# Fitting a minibinder to the helical face of a DUF86 protein

This site poses a problem of mixed chemistry: apolar side chains lie among charged ones, and a binder must cover the former without stranding the latter away from water. The target is a DUF86 domain-containing protein from Deinococcus, and the binder is a helical protein of 84 residues.

Target sequence: MNQDEYGAVISSLHARTQAAISALGFTDVRDIDFDAPMPTRRMLRLHVAVVAQKCLDALMLAPTAVTPDSEEILNDLRFMVDGLEREVRLSGRG

Starting binder: SLSLYEFFRLLVNPIERLIEMVERNGIKDPKFLDQVEEIIDDLIKILRKSLAIDDDGDEDREEIKKLFKELLEKKEKFEKIIEA

Predicted structure:
Amino acid sequence: MNQDEYGAVISSLHARTQAAISALGFTDVRDIDFDAPMPTRRMLRLHVAVVAQKCLDALMLAPTAVTPDSEEILNDLRFMVDGLEREVRLSGRG
Amino acid sequence: SLSLYEFFRLLVNPIERLIEMVERNGIKDPKFLDQVEEIIDDLIKILRKSLAIDDDGDEDREEIKKLFKELLEKKEKFEKIIEA
């Protein structure tokens, strides 16, 4: 992919990750209980999403050219975001 | 739905690639290096918390332990890279 496409993909994944974090946070905000397994698992996934967003921030800080390494990082993070969005949909169903 | 291990693996891989990108390209920008170190440390904290909480997931627990050890080794490697 070219530099413009690379930047657009990063921006898109960043926005999608932020939306997923917000959605998961709204569903979990009042029921956080460190002794309860299910709220703890949701909090761990939320933490993972935040770290994924930090990875995307790092790629934006390093505007160096598109490389095989950076493309593979984006592919891994895209699959992560797909998984997060699936969790949001399943959480809405109960 | 992805298991917790699958989420962790998906995040460990890009972190490993960030470390290798720093090494291969000789990145010296302190802001970028600090960001990568923060990312590594955050995931270490997440994995440590997961191991402390989820005693009932035997298969996932052993795999998560392996990821945790792997990540600690990668952090040590990263620290050596940035000291040079």

Every structure here, and every gain, loss or tie, is computed rather than measured. Each round makes two substitutions in the baseline, the best design so far. Substituted residues always belong to the binder, and the residues they contact belong to the target.

## The acidic edge

Round 1 puts lysine in place of Arg24, which forms a salt bridge from helix 1 to Asp69, and glutamate in place of the binder's Lys69, which has no stable contact. The variant is predicted to bind about as well, so the baseline stands. Lys24 keeps the bridge, as its positive charge would suggest, and Glu69 stays off the interface.

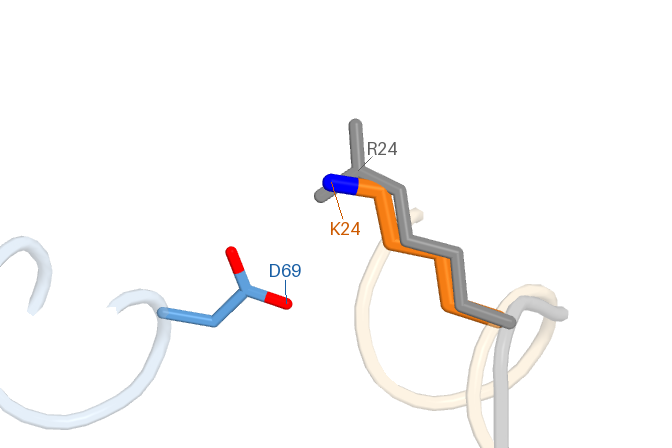
Lysine in place of Arg24 near target Asp69, with the old side chain gray, the new one orange and the target blue. Dashes in these pictures mark polar contacts in a single prediction; the discussion ignores those that don't recur across predictions.

Round 2 tries lysine in place of Pro14, which rests on Ile73, Asp76 and Leu77, and methionine in place of Arg17, which touches Ile73 and pairs with Glu72 and Asp76. The variant is expected to fall far short of the baseline. Lys14 bridges to Asp76, but Met17 offers only packing. Lost charge pairing, or a long lysine crowded against apolar residues, could be responsible.

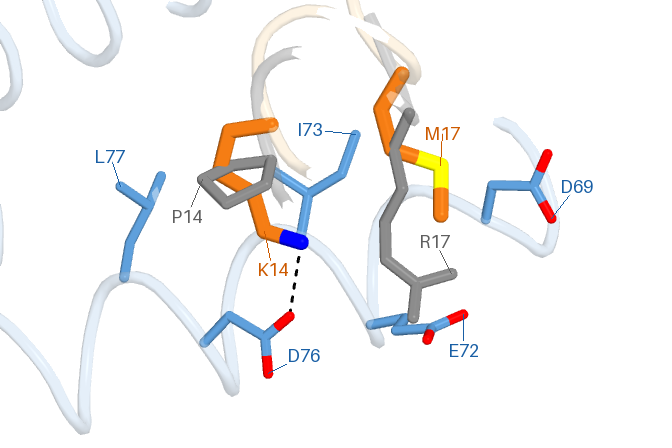
Lysine in place of Pro14 and methionine in place of Arg17, with target Asp69, Glu72, Ile73, Asp76 and Leu77.

## The apolar centre and the Lys54 flank

Round 3 places asparagine at two positions: Leu11, which nestles against Val48, Val51, Ala52 and Met80, and the binder's Asp54, a loop residue paired with Arg41. The model expects diminished binding. Asn11 retains only Val48, and the bridge disappears. A polar amide probably covers this greasy surface poorly, though either substitution could contribute.

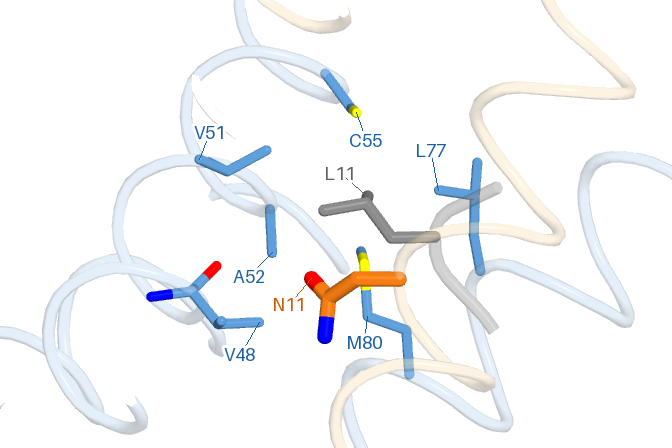
Asparagine in place of Leu11, with target Val48, Val51, Ala52, Cys55, Leu77 and Met80.

Round 4 moves to helix 2, with tyrosine in place of Gln35 and glutamine in place of Asp42. Gln35 touches Ala58 and hydrogen-bonds to the backbone of Lys54, whose charge Asp42 pairs with. In this model, the binder appears no better or worse, and neither substitution is kept. Tyr35 spreads over Lys54, Asp57, Ala58 and Leu61 and hydrogen-bonds to Asp57, while Gln42 lies against Phe34 and Lys54. The new contacts may simply offset the lost ones.

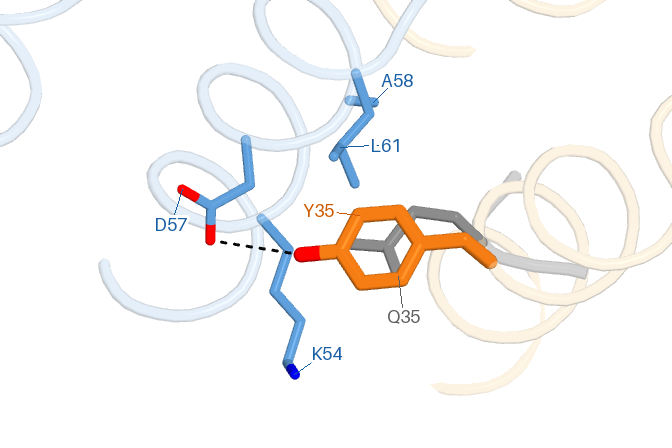
Tyrosine in place of Gln35, with target Lys54, Asp57, Ala58 and Leu61.

Round 5 has histidine in place of Arg24 and serine in place of Glu38, which bridge to Asp69 and Lys54 respectively. The predicted interaction is essentially undisturbed, and the baseline stays. His24 leaves the target, and Ser38 hydrogen-bonds to Lys54. These bridges seem dispensable here, perhaps because water competes for the charges.

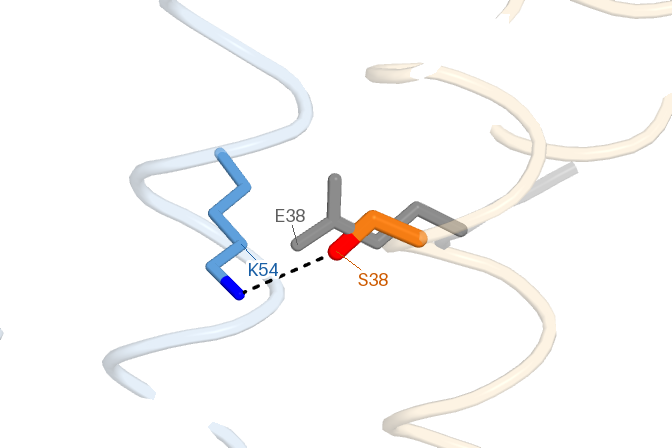
Serine in place of Glu38, beside target Lys54.

## Along helix 1

Round 6 introduces phenylalanine in place of Leu18, which touches only Ile73, and tyrosine in place of Asn25, which has no lasting contact. The prediction is a gain in affinity, and this variant becomes the baseline. Phe18 spans Cys55, Ala58, Leu59 and Ile73, while Tyr25 reaches Thr64 and Thr67 in a target loop. Both rings plausibly cover surface that was underused, so they share the credit.

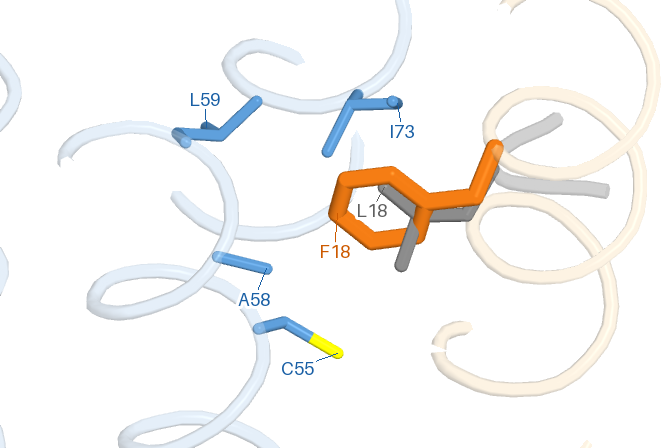
Phenylalanine in place of Leu18, with target Cys55, Ala58, Leu59 and Ile73.

Round 7 sets phenylalanine in place of Leu10, which lies on Asp76, Phe79 and Met80, and alanine in place of Pro14, now against Ile73 and Asp76. The variant is predicted to bind better, and both substitutions join the baseline. Phe10 keeps the same partners, whereas Ala14 only grazes the target. The contacts do not explain the gain. A ring may suit Phe79 and Met80, and alanine restores a backbone NH that may steady the helix.

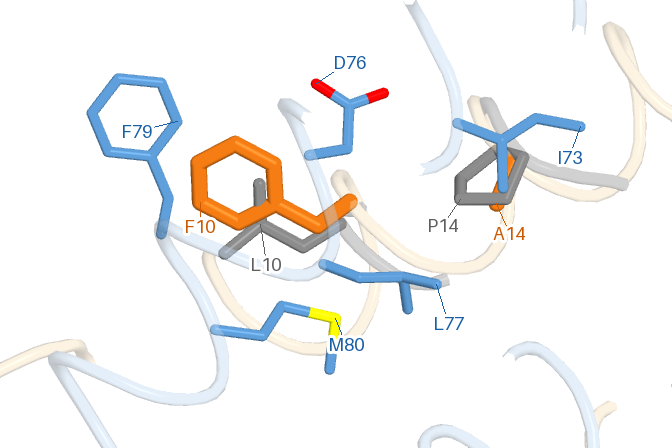
Phenylalanine in place of Leu10 and alanine in place of Pro14, with target Ile73, Asp76, Leu77, Phe79 and Met80.

Round 8 tests lysine in place of Leu11, seated on Val48, Val51 and Met80, and serine in place of the binder's Asp55, now paired with Arg41. The variant is expected to fall short of the baseline. Lys11 keeps those neighbours and adds Ala52, but its charge finds no partner, and burying it is probably costly. Ser55 also gives up the bridge.

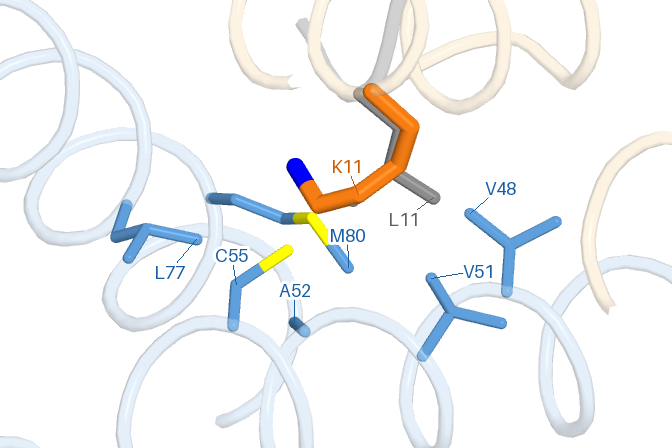
Lysine in place of Leu11, with target Val48, Val51, Ala52, Cys55, Leu77 and Met80.

## The surface around Ala58

Round 9 uses leucine in place of Phe32, which covers Ala58, Leu61, Ala62 and Pro63 from helix 2, and histidine in place of Glu38, the partner of Lys54. The model expects weaker binding. Leu32 reaches only Ala58 and Leu61, and His38 loses touch with the target. Since round 5 tolerates losing that bridge, the reduced coverage at 32 is the likelier cause.

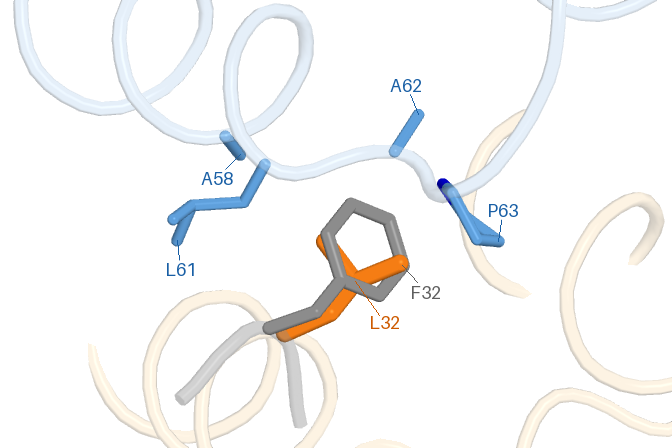
Leucine in place of Phe32, with target Ala58, Leu61, Ala62 and Pro63.

Round 10 puts glycine in place of Phe18, the ring spanning Cys55, Ala58, Leu59 and Ile73, and glutamate in place of Asp29, a loop residue skimming Leu61 and Pro63. In this model, the binder appears worse at binding. Glu29 settles on Pro63, but Gly18 merely brushes Ile73. Removing the ring likely leaves a gap, and glycine tends to loosen helices.

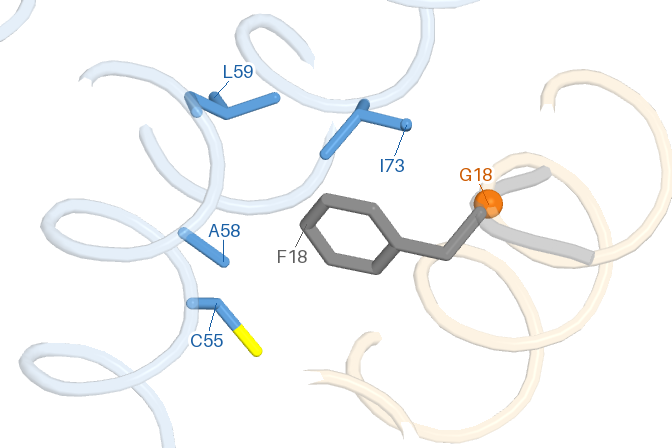
Glycine in place of Phe18, with target Cys55, Ala58, Leu59 and Ile73.

Round 11 tries valine in place of that same Phe18, and lysine in place of Glu20, which sits near the like charge of Asp69. The predicted interaction is severely undermined. Val18 holds only Ile73, and Lys20 forms no bridge. The binder's Tyr25 also loses Thr64, and its Phe32 loses Leu61. Valine seems too short, although the contacts do not show why this pair fares worse than the glycine pair.

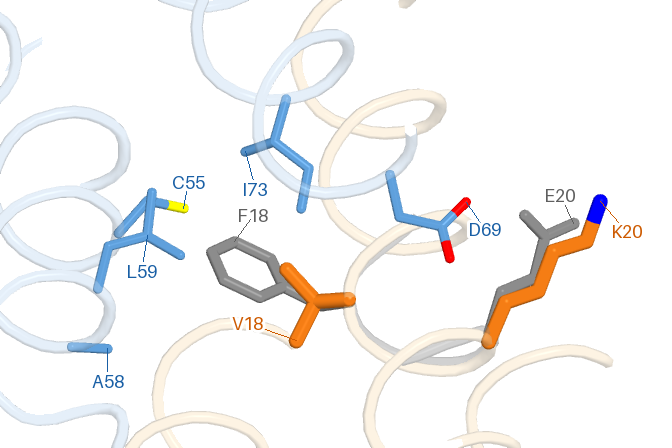
Valine in place of Phe18 and lysine in place of Glu20, with target Cys55, Ala58, Leu59, Asp69 and Ile73.

Round 12 combines lysine in place of Arg24, the partner of Asp69, with tyrosine in place of Phe32, which covers Ala58, Leu61, Ala62 and Pro63. The prediction is a loss in affinity. Lys24 keeps its bridge, as in round 1, while Tyr32 loses Ala58 and Pro63. Suspicion falls on the added hydroxyl, which may push the ring off its apolar seat.

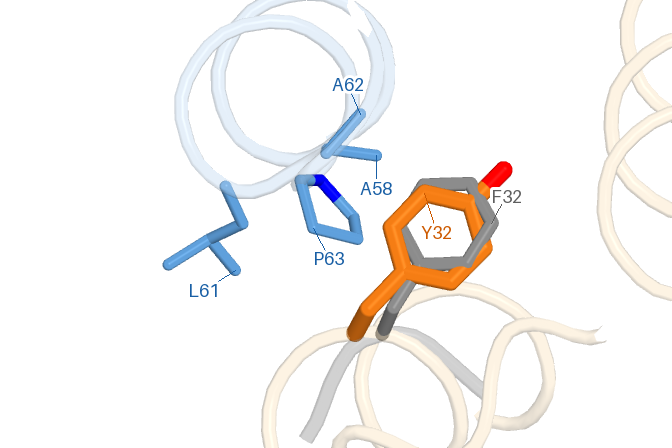
Tyrosine in place of Phe32, with target Ala58, Leu61, Ala62 and Pro63.

## From Met80 to the Thr64 loop

Round 13 again has lysine in place of Leu11, on Val48, Val51 and Met80, now with methionine in place of Arg24, which bridges to Asp69. The variant is predicted to bind far worse. Lys11 again lies unpaired among apolar residues, and Met24 makes no stable contact. The steeper drop than in round 8 hints that the Asp69 bridge can matter, despite round 5.

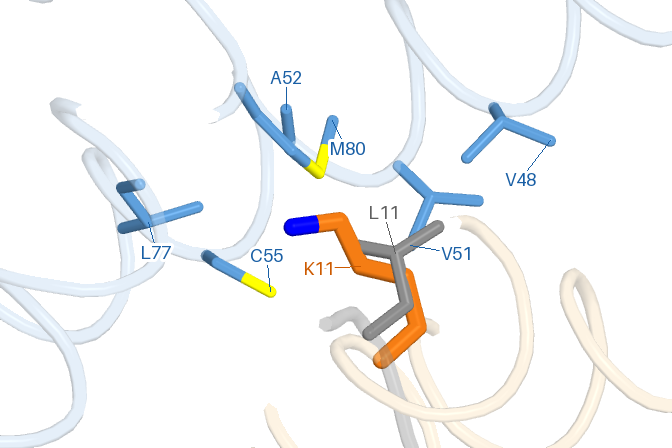
Lysine in place of Leu11, with target Val48, Val51, Ala52, Cys55, Leu77 and Met80.

Round 14 brings isoleucine in place of Phe10, which lies on Asp76, Phe79 and Met80, and valine in place of Phe32, on Ala58, Leu61, Ala62 and Pro63. The variant is expected to trail the baseline. Ile10 keeps its partners, but Val32 retains only Leu61. Lost coverage at 32 is again plausible, and both newcomers are beta-branched, which helices accept less readily.

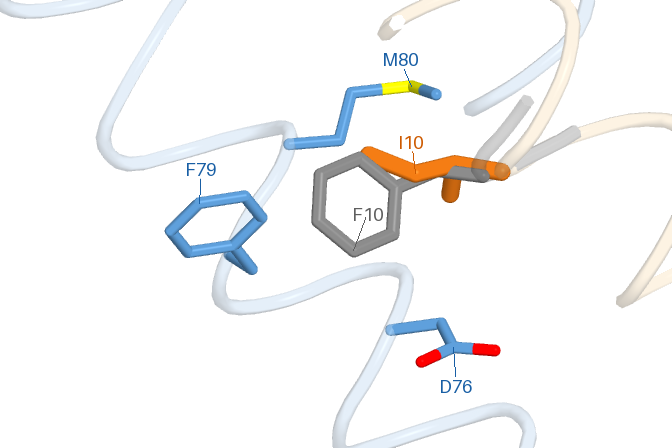
Isoleucine in place of Phe10, with target Asp76, Phe79 and Met80.

Round 15 sets tyrosine in place of Ala14, which grazes Ile73 and Asp76, and leucine in place of Ile39, which rests on Lys54 and Cys55 from helix 2. The model expects greatly diminished binding. Leu39 keeps the same partners. Tyr14 presses against Cys55, Asp76, Leu77 and Met80 and hydrogen-bonds to the target backbone, while the binder's Phe10 loses Asp76. As with lysine in round 2, a large residue may be crowding a tight spot.

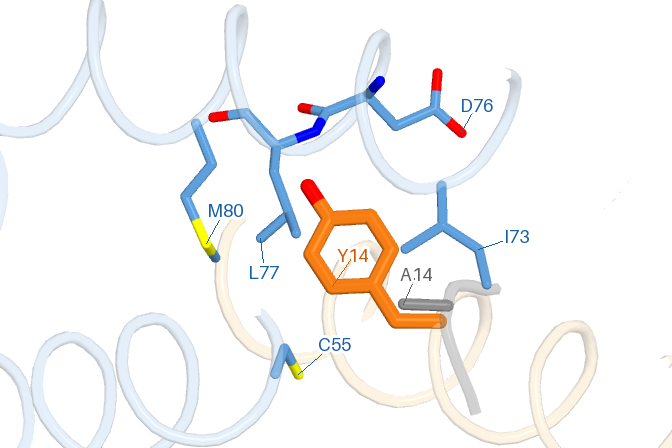
Tyrosine in place of Ala14, with target Cys55, Ile73, Asp76, Leu77 and Met80.

Round 16 tests tyrosine in place of Met21, which touches Asp69 and Ser70, and tryptophan in place of the binder's Ala52, which skims Met38. In this model, binding appears weaker. Trp52 gains no real contact. Tyr21 reaches Ala62, Pro63 and Thr64, hydrogen-bonding to the last, but the binder's Tyr25 and Ile27 both lose Thr64. The new ring may displace useful neighbours.

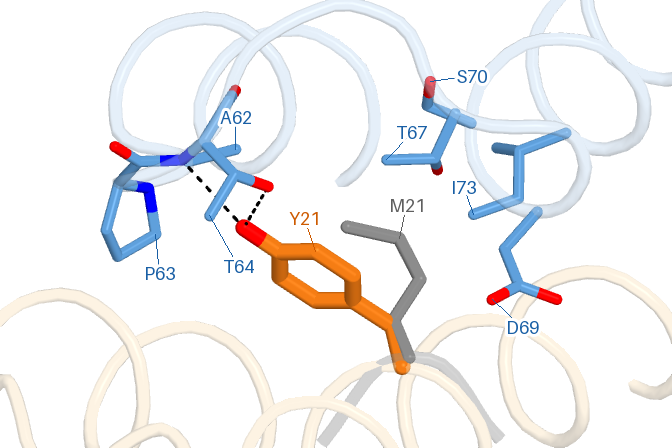
Tyrosine in place of Met21, with target Ala62, Pro63, Thr64, Thr67, Asp69, Ser70 and Ile73.

## The whole interface

The best design is the baseline from round 7, carrying Phe10, Ala14, Phe18 and Tyr25. It is predicted to bind far better than the start, and its interface is modelled with confidence.

Final binder: SLSLYEFFRFLVNAIERFIEMVERYGIKDPKFLDQVEEIIDDLIKILRKSLAIDDDGDEDREEIKKLFKELLEKKEKFEKIIEA

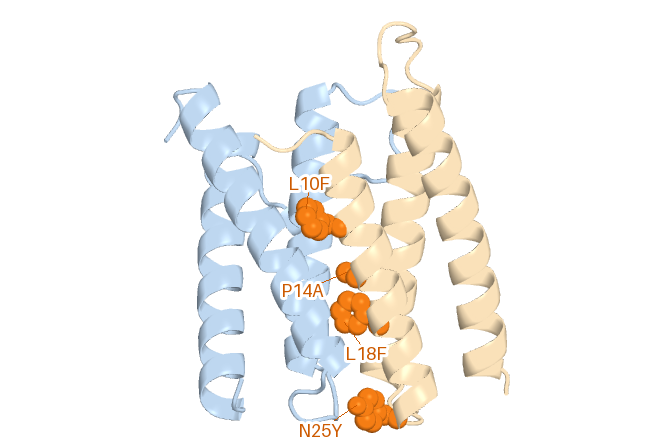
The final complex, with the target pale blue, the binder pale orange and the side chains that differ from the start as orange spheres.

Because substitutions come in pairs, preferences at single positions remain inferences. The predictions favor an apolar strip along binder helix 1: phenylalanine at 10 against target Phe79 and Met80, leucine at 11 against Val48 and Val51, and phenylalanine at 18 between Cys55, Leu59 and Ile73. They favor a small residue at 14, tyrosine at 25 on the Thr64 loop, and phenylalanine at 32 over Ala58 to Pro63.

At the rim, the favored design keeps a positive residue facing target Asp69 and acidic residues facing Lys54 and Arg41, though some of these bridges appear negotiable. The predictions argue against polar or charged side chains at binder position 11, bulk at 14 or 21, smaller residues at 18 or 32, and a hydroxyl on the ring at 32.